The starting design is a nanobody directed at a bacterial group III truncated hemoglobin.

Target sequence: MSGASAPAHRGRDLDDRVEITEFVTRFYRAIAQDDQFHRYFHTIANVDWHAHTLDLADFWTAVLLGEPHQHAVETIEAHRWLHDTEPFDDNLFELWVEILDATLDGGWNGPMTESARRRGRGLAWAMAKRLTGHTPRRTP

Starting binder sequence: QVQLVESGGGLVQAEGSLRLSCLVSGDTLDYILLGWYRQAPGKQREFVARISIGGKTKYADSVRGRFTISKDNSKKTLYLQMGSLQPEDTAVYYCRLLSEDRYWGQGTQVTVSS

Computed backbone of the complex, before any changes:
Amino acid sequence: MSGASAPAHRGRDLDDRVEITEFVTRFYRAIAQDDQFHRYFHTIANVDWHAHTLDLADFWTAVLLGEPHQHAVETIEAHRWLHDTEPFDDNLFELWVEILDATLDGGWNGPMTESARRRGRGLAWAMAKRLTGHTPRRTP
Amino acid sequence: QVQLVESGGGLVQAEGSLRLSCLVSGDTLDYILLGWYRQAPGKQREFVARISIGGKTKYADSVRGRFTISKDNSKKTLYLQMGSLQPEDTAVYYCRLLSEDRYWGQGTQVTVSS
């Protein structure tokens, strides 16, 4: 089991709000603690983590459980001021996807988990393209 | 709660090899990424290599092909196998665990003589 690729006995699927909220909490707290993301969350944006986690749980619930999907463009544009202040580079999006994949691998398994993996990568690449004009060149 | 203890540093001649270990104590099932960073005198700490809980690895361009990161979950140990060492690899090497919190080790000195 140890040292293998994907763990065999991970947690439940991301098929209800409780699991999605736990995923969002783990994922975005890890993002905020990463050195490359730290300045965006703690210096530039000064994020209120309780409120932000609730907003993110709402967003991911909508994405995964079939709620309205119109928020993706709004989410991307809400980050434009941050990009204008300190430009995102391709390495940042690749790292975001790496942390996403690792978070999912560490806690969840199932078809909704794979949907989250796919849709999260899609969002990251869409955001990179819309904000920077190109998609990351490296595969995570 | 979680502690990281690096070992295996030392003095080695150029072109030599060295294996660093990082023992992770506490509950390690919560980690997302494990990694190695290094800091040479007067320089900023820089990324060396990382491995995800799922086993995917990434390396800095300066060490790709010479260093290998691995882990042994049963021993709660992260490894860095360093080969073809050069004087430019001289630094304090730090283990890092990324989870919901930030954890760093105290570092182990690697000195590569010319």

No experiment stands behind the structures or outcomes here; both are computed. Residues are numbered sequentially along each chain, not by an antibody scheme.

The binder sits mostly against the target's helices. In CDR1, I32 rests on the target's A102 and T103. In CDR2, R50 and K58 meet the acidic patch at the target's E94 and E98, while I53 lies against its R10, D105 and G106. CDR3 covers the target from R26 to D35, with the binder's L98 nestled against A30, Q33 and I99.

Every replacement is in the binder. Each mutant is made from, and compared with, the best design so far, called the template.

## Mutant 1: K58→L + E100→G + R102→Y

K58 forms salt bridges with the target's E94 and E98, and E100 with its R29. R102 pairs with the target's D35 and hydrogen-bonds to the Q33 backbone. Is this mutant predicted to be an improvement over the template?

Result: No, it is a step backward, with no reliable pose. Losing complementary charges across the interface is a plausible cause, but no single replacement can be blamed.

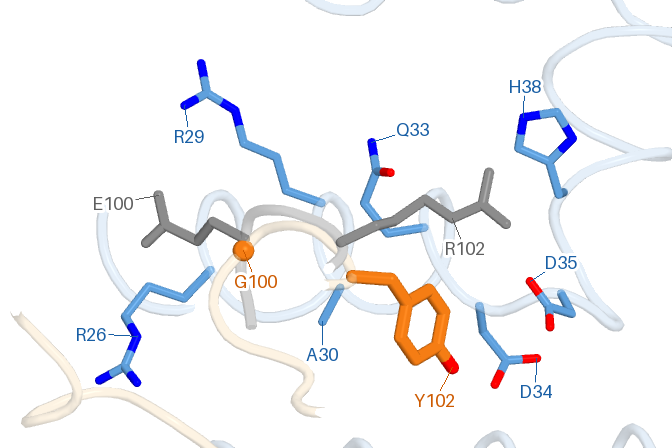
R102→Y and E100→G, laid onto the template's pose near the target's R29, Q33 and D35, with old side chains gray, new ones orange and target residues blue. Here and below, any dashes link polar atoms that lie close in one sampled model; the text counts only contacts that most of the models share.

## Mutant 2: I32→T + G54→N

I32 lies against the target's A102 and T103, and G54 in CDR2 grazes its D105. Is this pair predicted to be beneficial, detrimental or neutral?

Result: Detrimental. The binder's placement becomes uncertain. Threonine may offer too little nonpolar surface, or asparagine may crowd a spot suited to glycine.

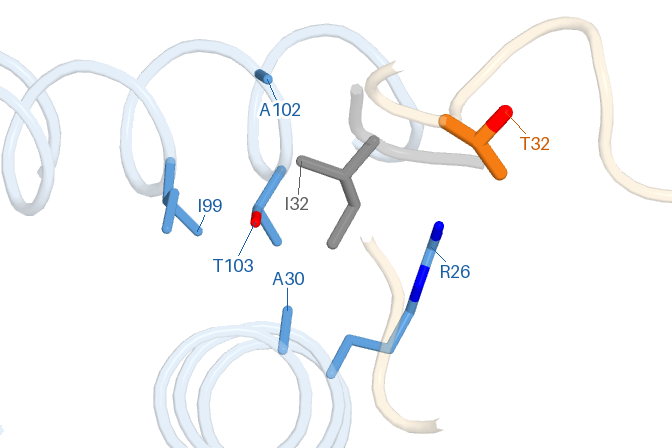
I32→T, laid onto the template's pose near the target's I99, A102 and T103.

## Mutant 3: R50→I + R102→N

R50 forms a salt bridge with the target's E98, and R102 engages its Q33 and D35. Is predicted binding preserved?

Result: No, it is reduced, and no dependable pose emerges. Neither new side chain can pair with an acid as arginine does, though their separate effects are unknown.

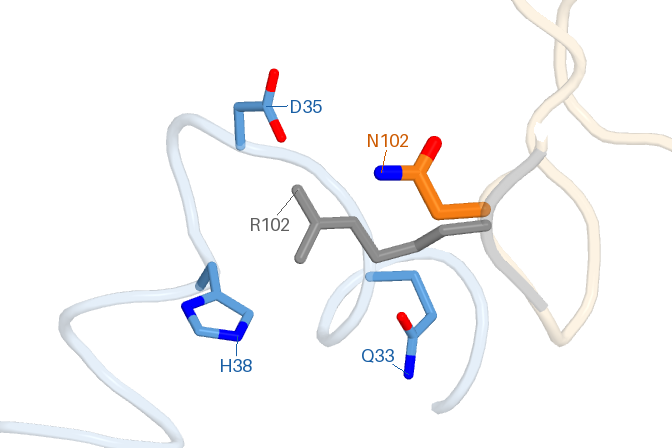
R102→N, laid onto the template's pose beside the target's Q33, D35 and H38.

## Mutant 4: R96→F

R96 in CDR3 hydrogen-bonds to the backbone of the target's Q33 and pairs with its D35. Does phenylalanine favor or disfavor predicted binding?

Result: It disfavors it, leaving the pose uncertain. The ring has neither a charge nor a hydrogen-bond donor, so it probably suits this acidic loop poorly.

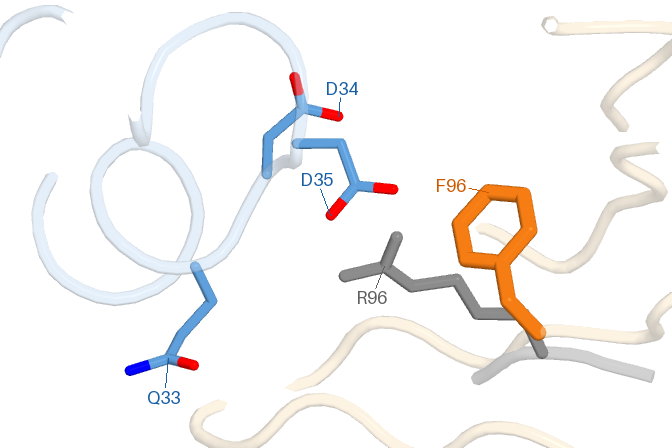
R96→F beside the target's Q33, D34 and D35.

## Mutant 5: Y31→V

Y31 in CDR1 only brushes the target's R26. How is valine expected to affect recognition of the target?

Result: Predicted recognition suffers, and the binder finds no convincing placement. So faint a contact does little to explain the loss.

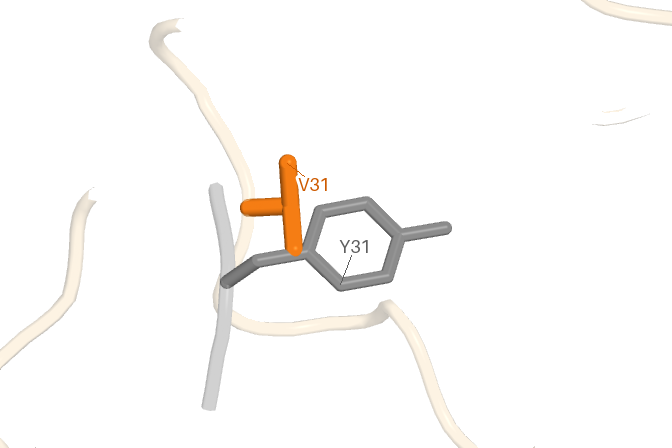
Y31→V, with no target residue close enough to draw.

## Mutant 6: Y31→W + K56→T

Y31 lightly touches the target's R26, and K56 in CDR2 skims its D101. Does this pair improve on the template's predicted binding?

Result: No, it falls behind, without a trustworthy pose. Threonine removes a positive charge near an acid and tryptophan adds bulk to CDR1. Either could be responsible.

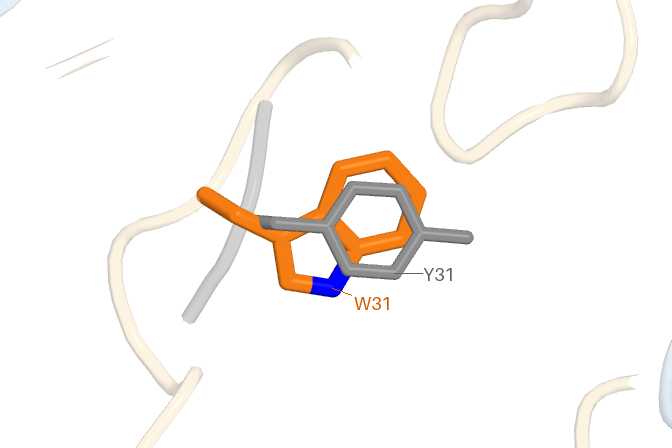
Y31→W, laid onto the template's pose, with no target residue within drawing range.

## Mutant 7: R50→S

R50 reaches from CDR2 to make its salt bridge with the target's E98. Which label fits the prediction for serine: beneficial, detrimental or neutral?

Result: Detrimental. The complex has no well-defined arrangement. Serine is short and uncharged, so the loss likely reflects the missing link to E98.

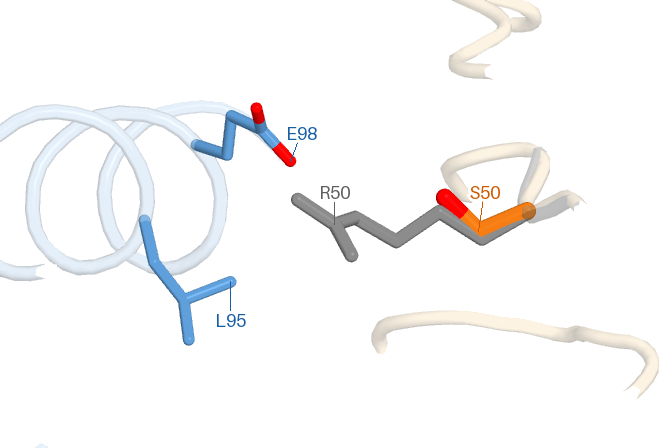
R50→S, laid onto the template's pose near the target's L95 and E98.

## Mutant 8: R102→E

R102 in CDR3 rests against the target's Q33, hydrogen-bonds to its backbone and pairs with D35. Is binding expected to be preserved with glutamate?

Result: No, predicted binding is reduced and the pose is unreliable. A negative charge beside the target's D34 and D35 probably turns attraction into repulsion.

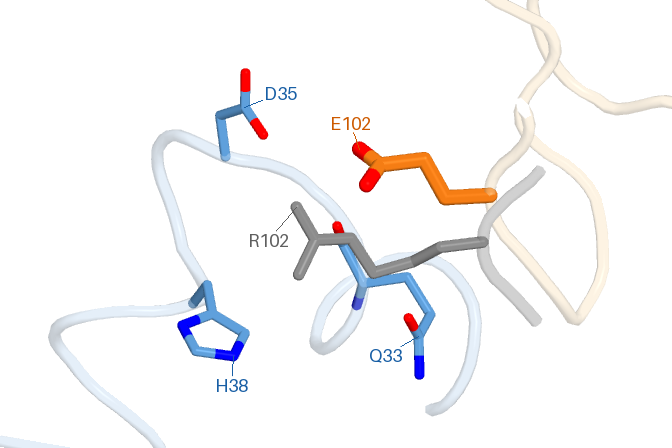
R102→E beside the target's Q33, D35 and H38.

## Mutant 9: D30→Y + E100→V + R102→K

D30 in CDR1 grazes the target's R26. E100 lies along the target's R26 and R29, pairing with the latter, and R102 engages its Q33 and D35. Do these replacements favor or disfavor modelled binding?

Result: They disfavor it, and no clear pose is found. Lysine keeps the charge at 102, but the binder loses acids that face target arginines. That may be the cost, though no replacement is isolated.

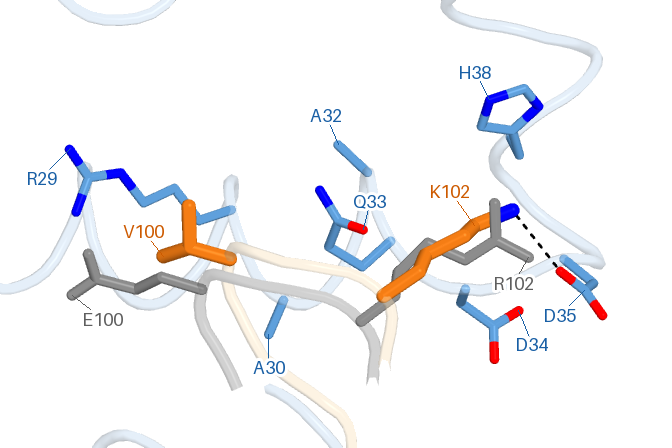
E100→V and R102→K near the target's R29, Q33 and D35.

## Mutant 10: K58→R

K58 in CDR2 forms salt bridges with the target's E94 and E98. What does arginine do to predicted recognition?

Result: Recognition improves, and this mutant becomes the template. R58 lies against E98 as well as pairing with it, although the bridge to E94 drops away. Arginine's broad, flat tip likely adds surface contact while keeping the charge.

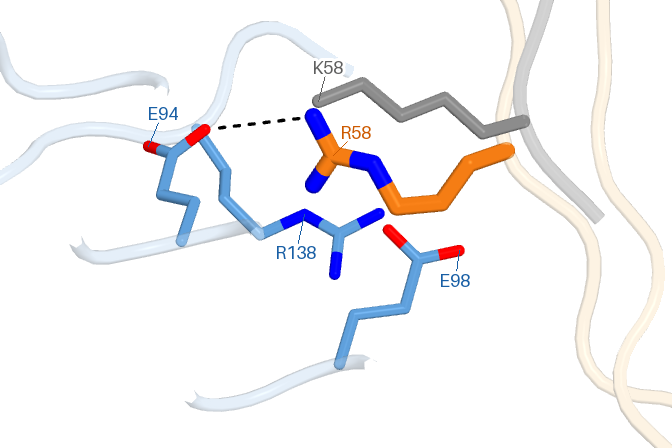
K58→R with the target's E94, E98 and R138.

## Mutant 11: T28→V

T28 in CDR1 has no lasting contact with the target. Is valine predicted to be an improvement over the template?

Result: No, it is a step backward. V28 also stays clear of the target, while the binder's W104 gains contact with the target's D35. These contacts do not explain the decline.

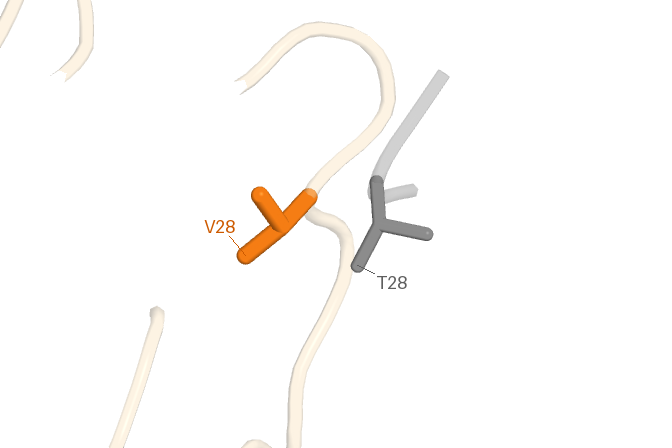
T28→V, with no target residue near enough to show.

## Mutant 12: Y31→V

In the template carrying R58, Y31 makes no regular contact with the target. Is valine predicted to be beneficial, detrimental or neutral here?

Result: Strongly detrimental, with no credible pose. Since no steady contact is at stake, the effect may be indirect, perhaps through loop shape in this particular sequence.

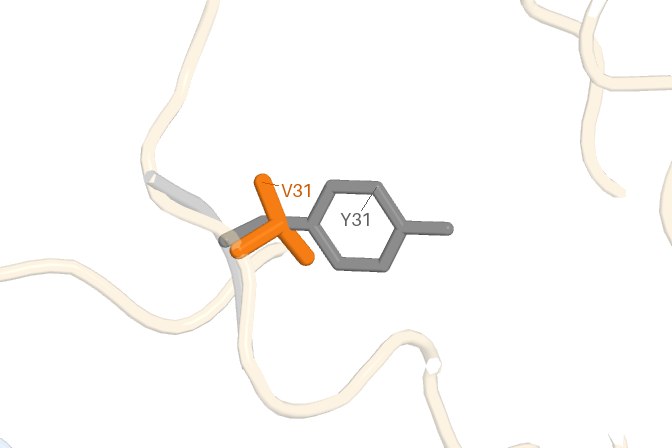
Y31→V, laid onto the template's pose, with no target residue close enough to draw.

## Mutant 13: L29→P

L29 in CDR1 does not consistently touch the target. Is predicted binding preserved with proline?

Result: Yes, essentially preserved, and the template stays as it is. P29 is also out of contact, while the binder's W104 comes to rest on the target's D35. The loop apparently tolerates proline's restricted backbone here.

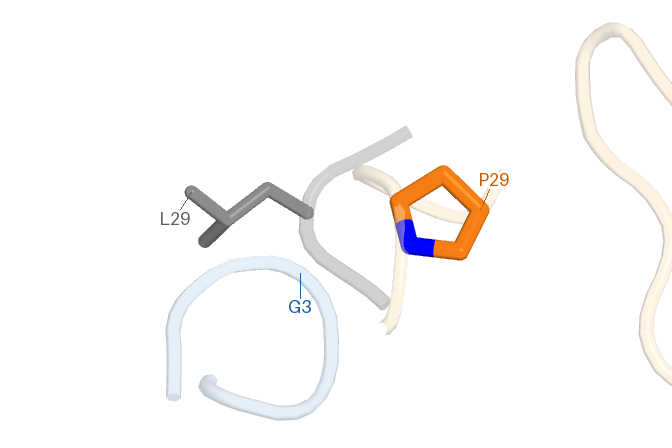
L29→P near the target's G3, with the template laid onto the mutant's pose.

## Mutant 14: S99→Y

S99 in CDR3 skims the target's R29, A30 and Q33. Does tyrosine favor or disfavor predicted binding?

Result: It disfavors it heavily, and the binder cannot be placed reliably. This position sits close to a target helix, probably with too little room for a large ring.

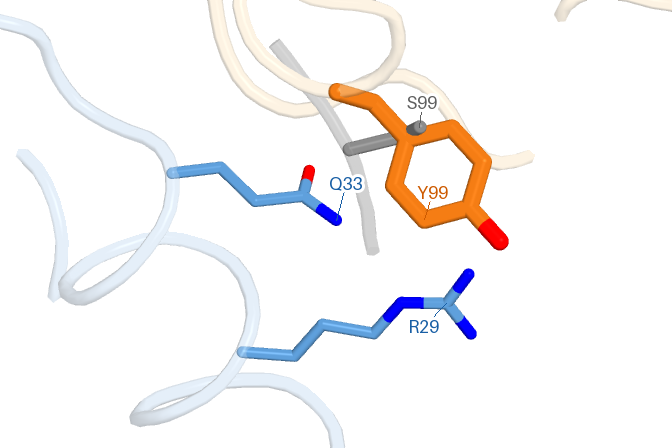
S99→Y beside the target's R29 and Q33.

## Mutant 15: Y31→V + S99→G

Y31 has no steady partner on the target, and S99 lightly touches the target's R29, A30 and Q33. How is this pair expected to affect recognition?

Result: Predicted recognition improves, and both replacements enter the template. V31 stays out of contact, G99 keeps the same light touches, and the binder's L98 now also meets the target's D34. Y31→V alone fares much worse on the same template, so glycine makes the difference in this pairing, perhaps by letting CDR3 settle against the helix. Its effect without valine is untested.

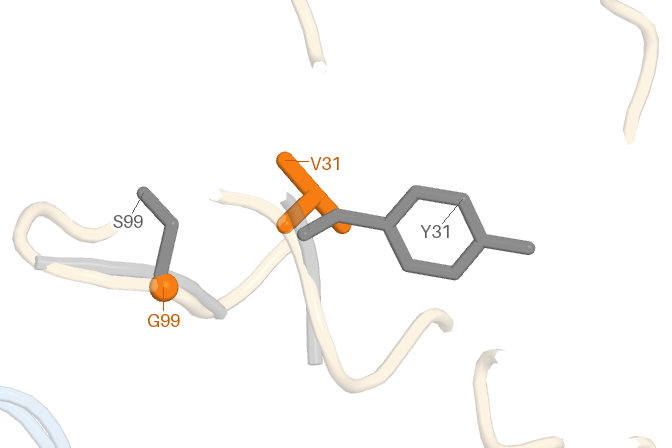
S99→G and Y31→V, with no target residue within drawing range.

## Mutant 16: D101→N

The binder's D101, in CDR3, brushes the target's Q33. Is asparagine an improvement over the template in predicted binding?

Result: Yes, an improvement, and it is carried forward. N101 still only brushes Q33, but the binder's L33 now lies against the target's I99, and R50 adds close contact with E98. Shedding a negative charge may help CDR3 approach a stretch that includes the target's D34 and D35.

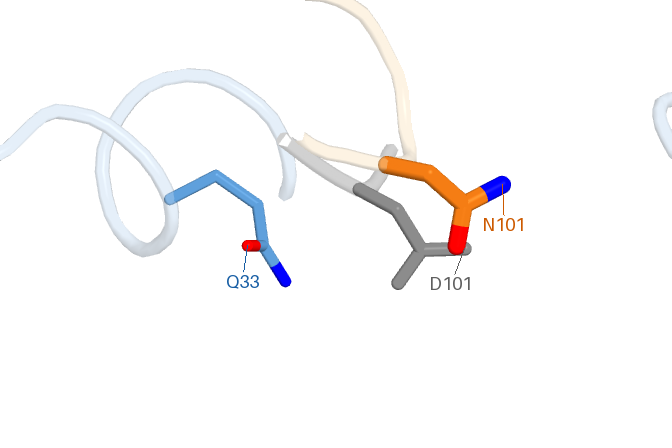
D101→N beside the target's Q33.

## Mutant 17: R50→K

R50 both rests against the target's E98 and forms a salt bridge with it. Is lysine predicted to be beneficial, detrimental or neutral?

Result: Severely detrimental, leaving no dependable pose. Charge alone seems insufficient. Taken with the serine mutant, this suggests that E98 needs arginine's reach and flat hydrogen-bonding group at this position.

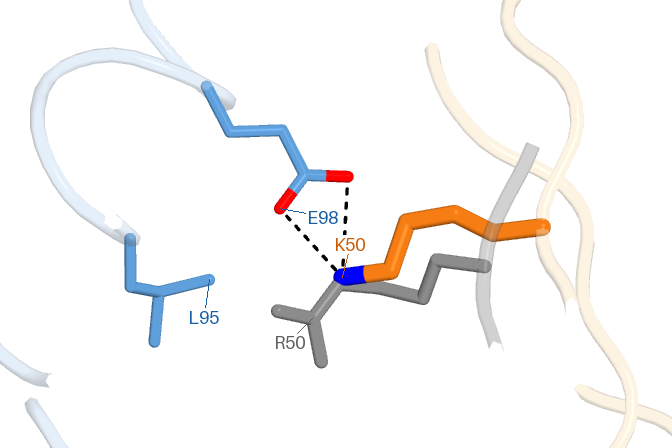
R50→K near the target's L95 and E98.

## Mutant 18: L29→P + L34→E + R102→L

L29 and L34 in CDR1 have no stable target contacts. R102 lies against the target's Q33, hydrogen-bonds to its backbone and pairs with D35. Is predicted binding preserved?

Result: Preserved and improved, so all three replacements are kept. P29 grazes the target's S2, and the binder's E34 makes no steady contact. L102 still rests on Q33 but gives up the hydrogen bond and salt bridge, which are evidently dispensable in this setting. Leucine may cover Q33 well enough without them, but the gain cannot be assigned to one replacement.

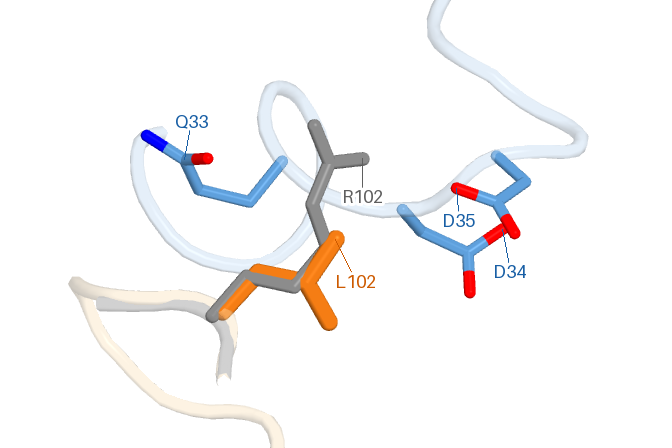
R102→L beside the target's Q33, D34 and D35.

## What the target wants from a binder

Mutant 18 is the best design overall, with a confidently modelled interface and far better predicted binding than the start. It carries L29→P + Y31→V + L34→E + K58→R + S99→G + D101→N + R102→L.

Final binder sequence: QVQLVESGGGLVQAEGSLRLSCLVSGDTPDVILEGWYRQAPGKQREFVARISIGGKTRYADSVRGRFTISKDNSKKTLYLQMGSLQPEDTAVYYCRLLGENLYWGQGTQVTVSS

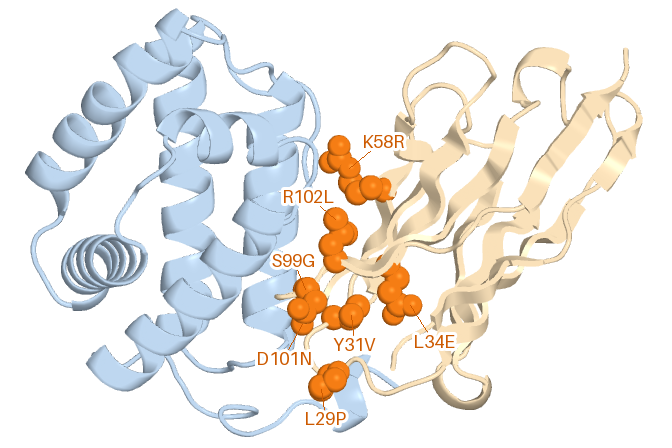
The whole final complex, with the target pale blue, the binder pale orange and side chains that differ from the start shown as orange spheres.

The predictions favor positive side chains facing the target's acids, especially arginine at binder positions 50, 58 and 96. In the final model, R50 pairs with the target's E98, R58 with E94, and R96 with D34. The binder's K56 also bridges to the target's D101 and D105. There may be little room for more positive charge, since K56 lies near the target's R117, and the binder's R58 and R64 near its R138.

The model retains nonpolar side chains between these charged patches. The binder's I32 and L33 cover the target's helix around I99 and A102, I53 rests on its D105 and G106, and L98 meets its Q33, D34 and I99. The binder's E100 answers the target's R29. None of these positions is tested alone, so their value is inferred mainly from the structure.

Near the target's Q33, the predictions favor a small residue at binder position 99 and neutral asparagine over aspartate at 101, and they accept leucine at 102. They disfavor tyrosine at 99, glutamate at 102, phenylalanine at 96, and even the conservative lysine at 50. CDR1 positions that make little contact also call for care: valine lowers predicted binding at 28, and at 31 it succeeds only alongside G99.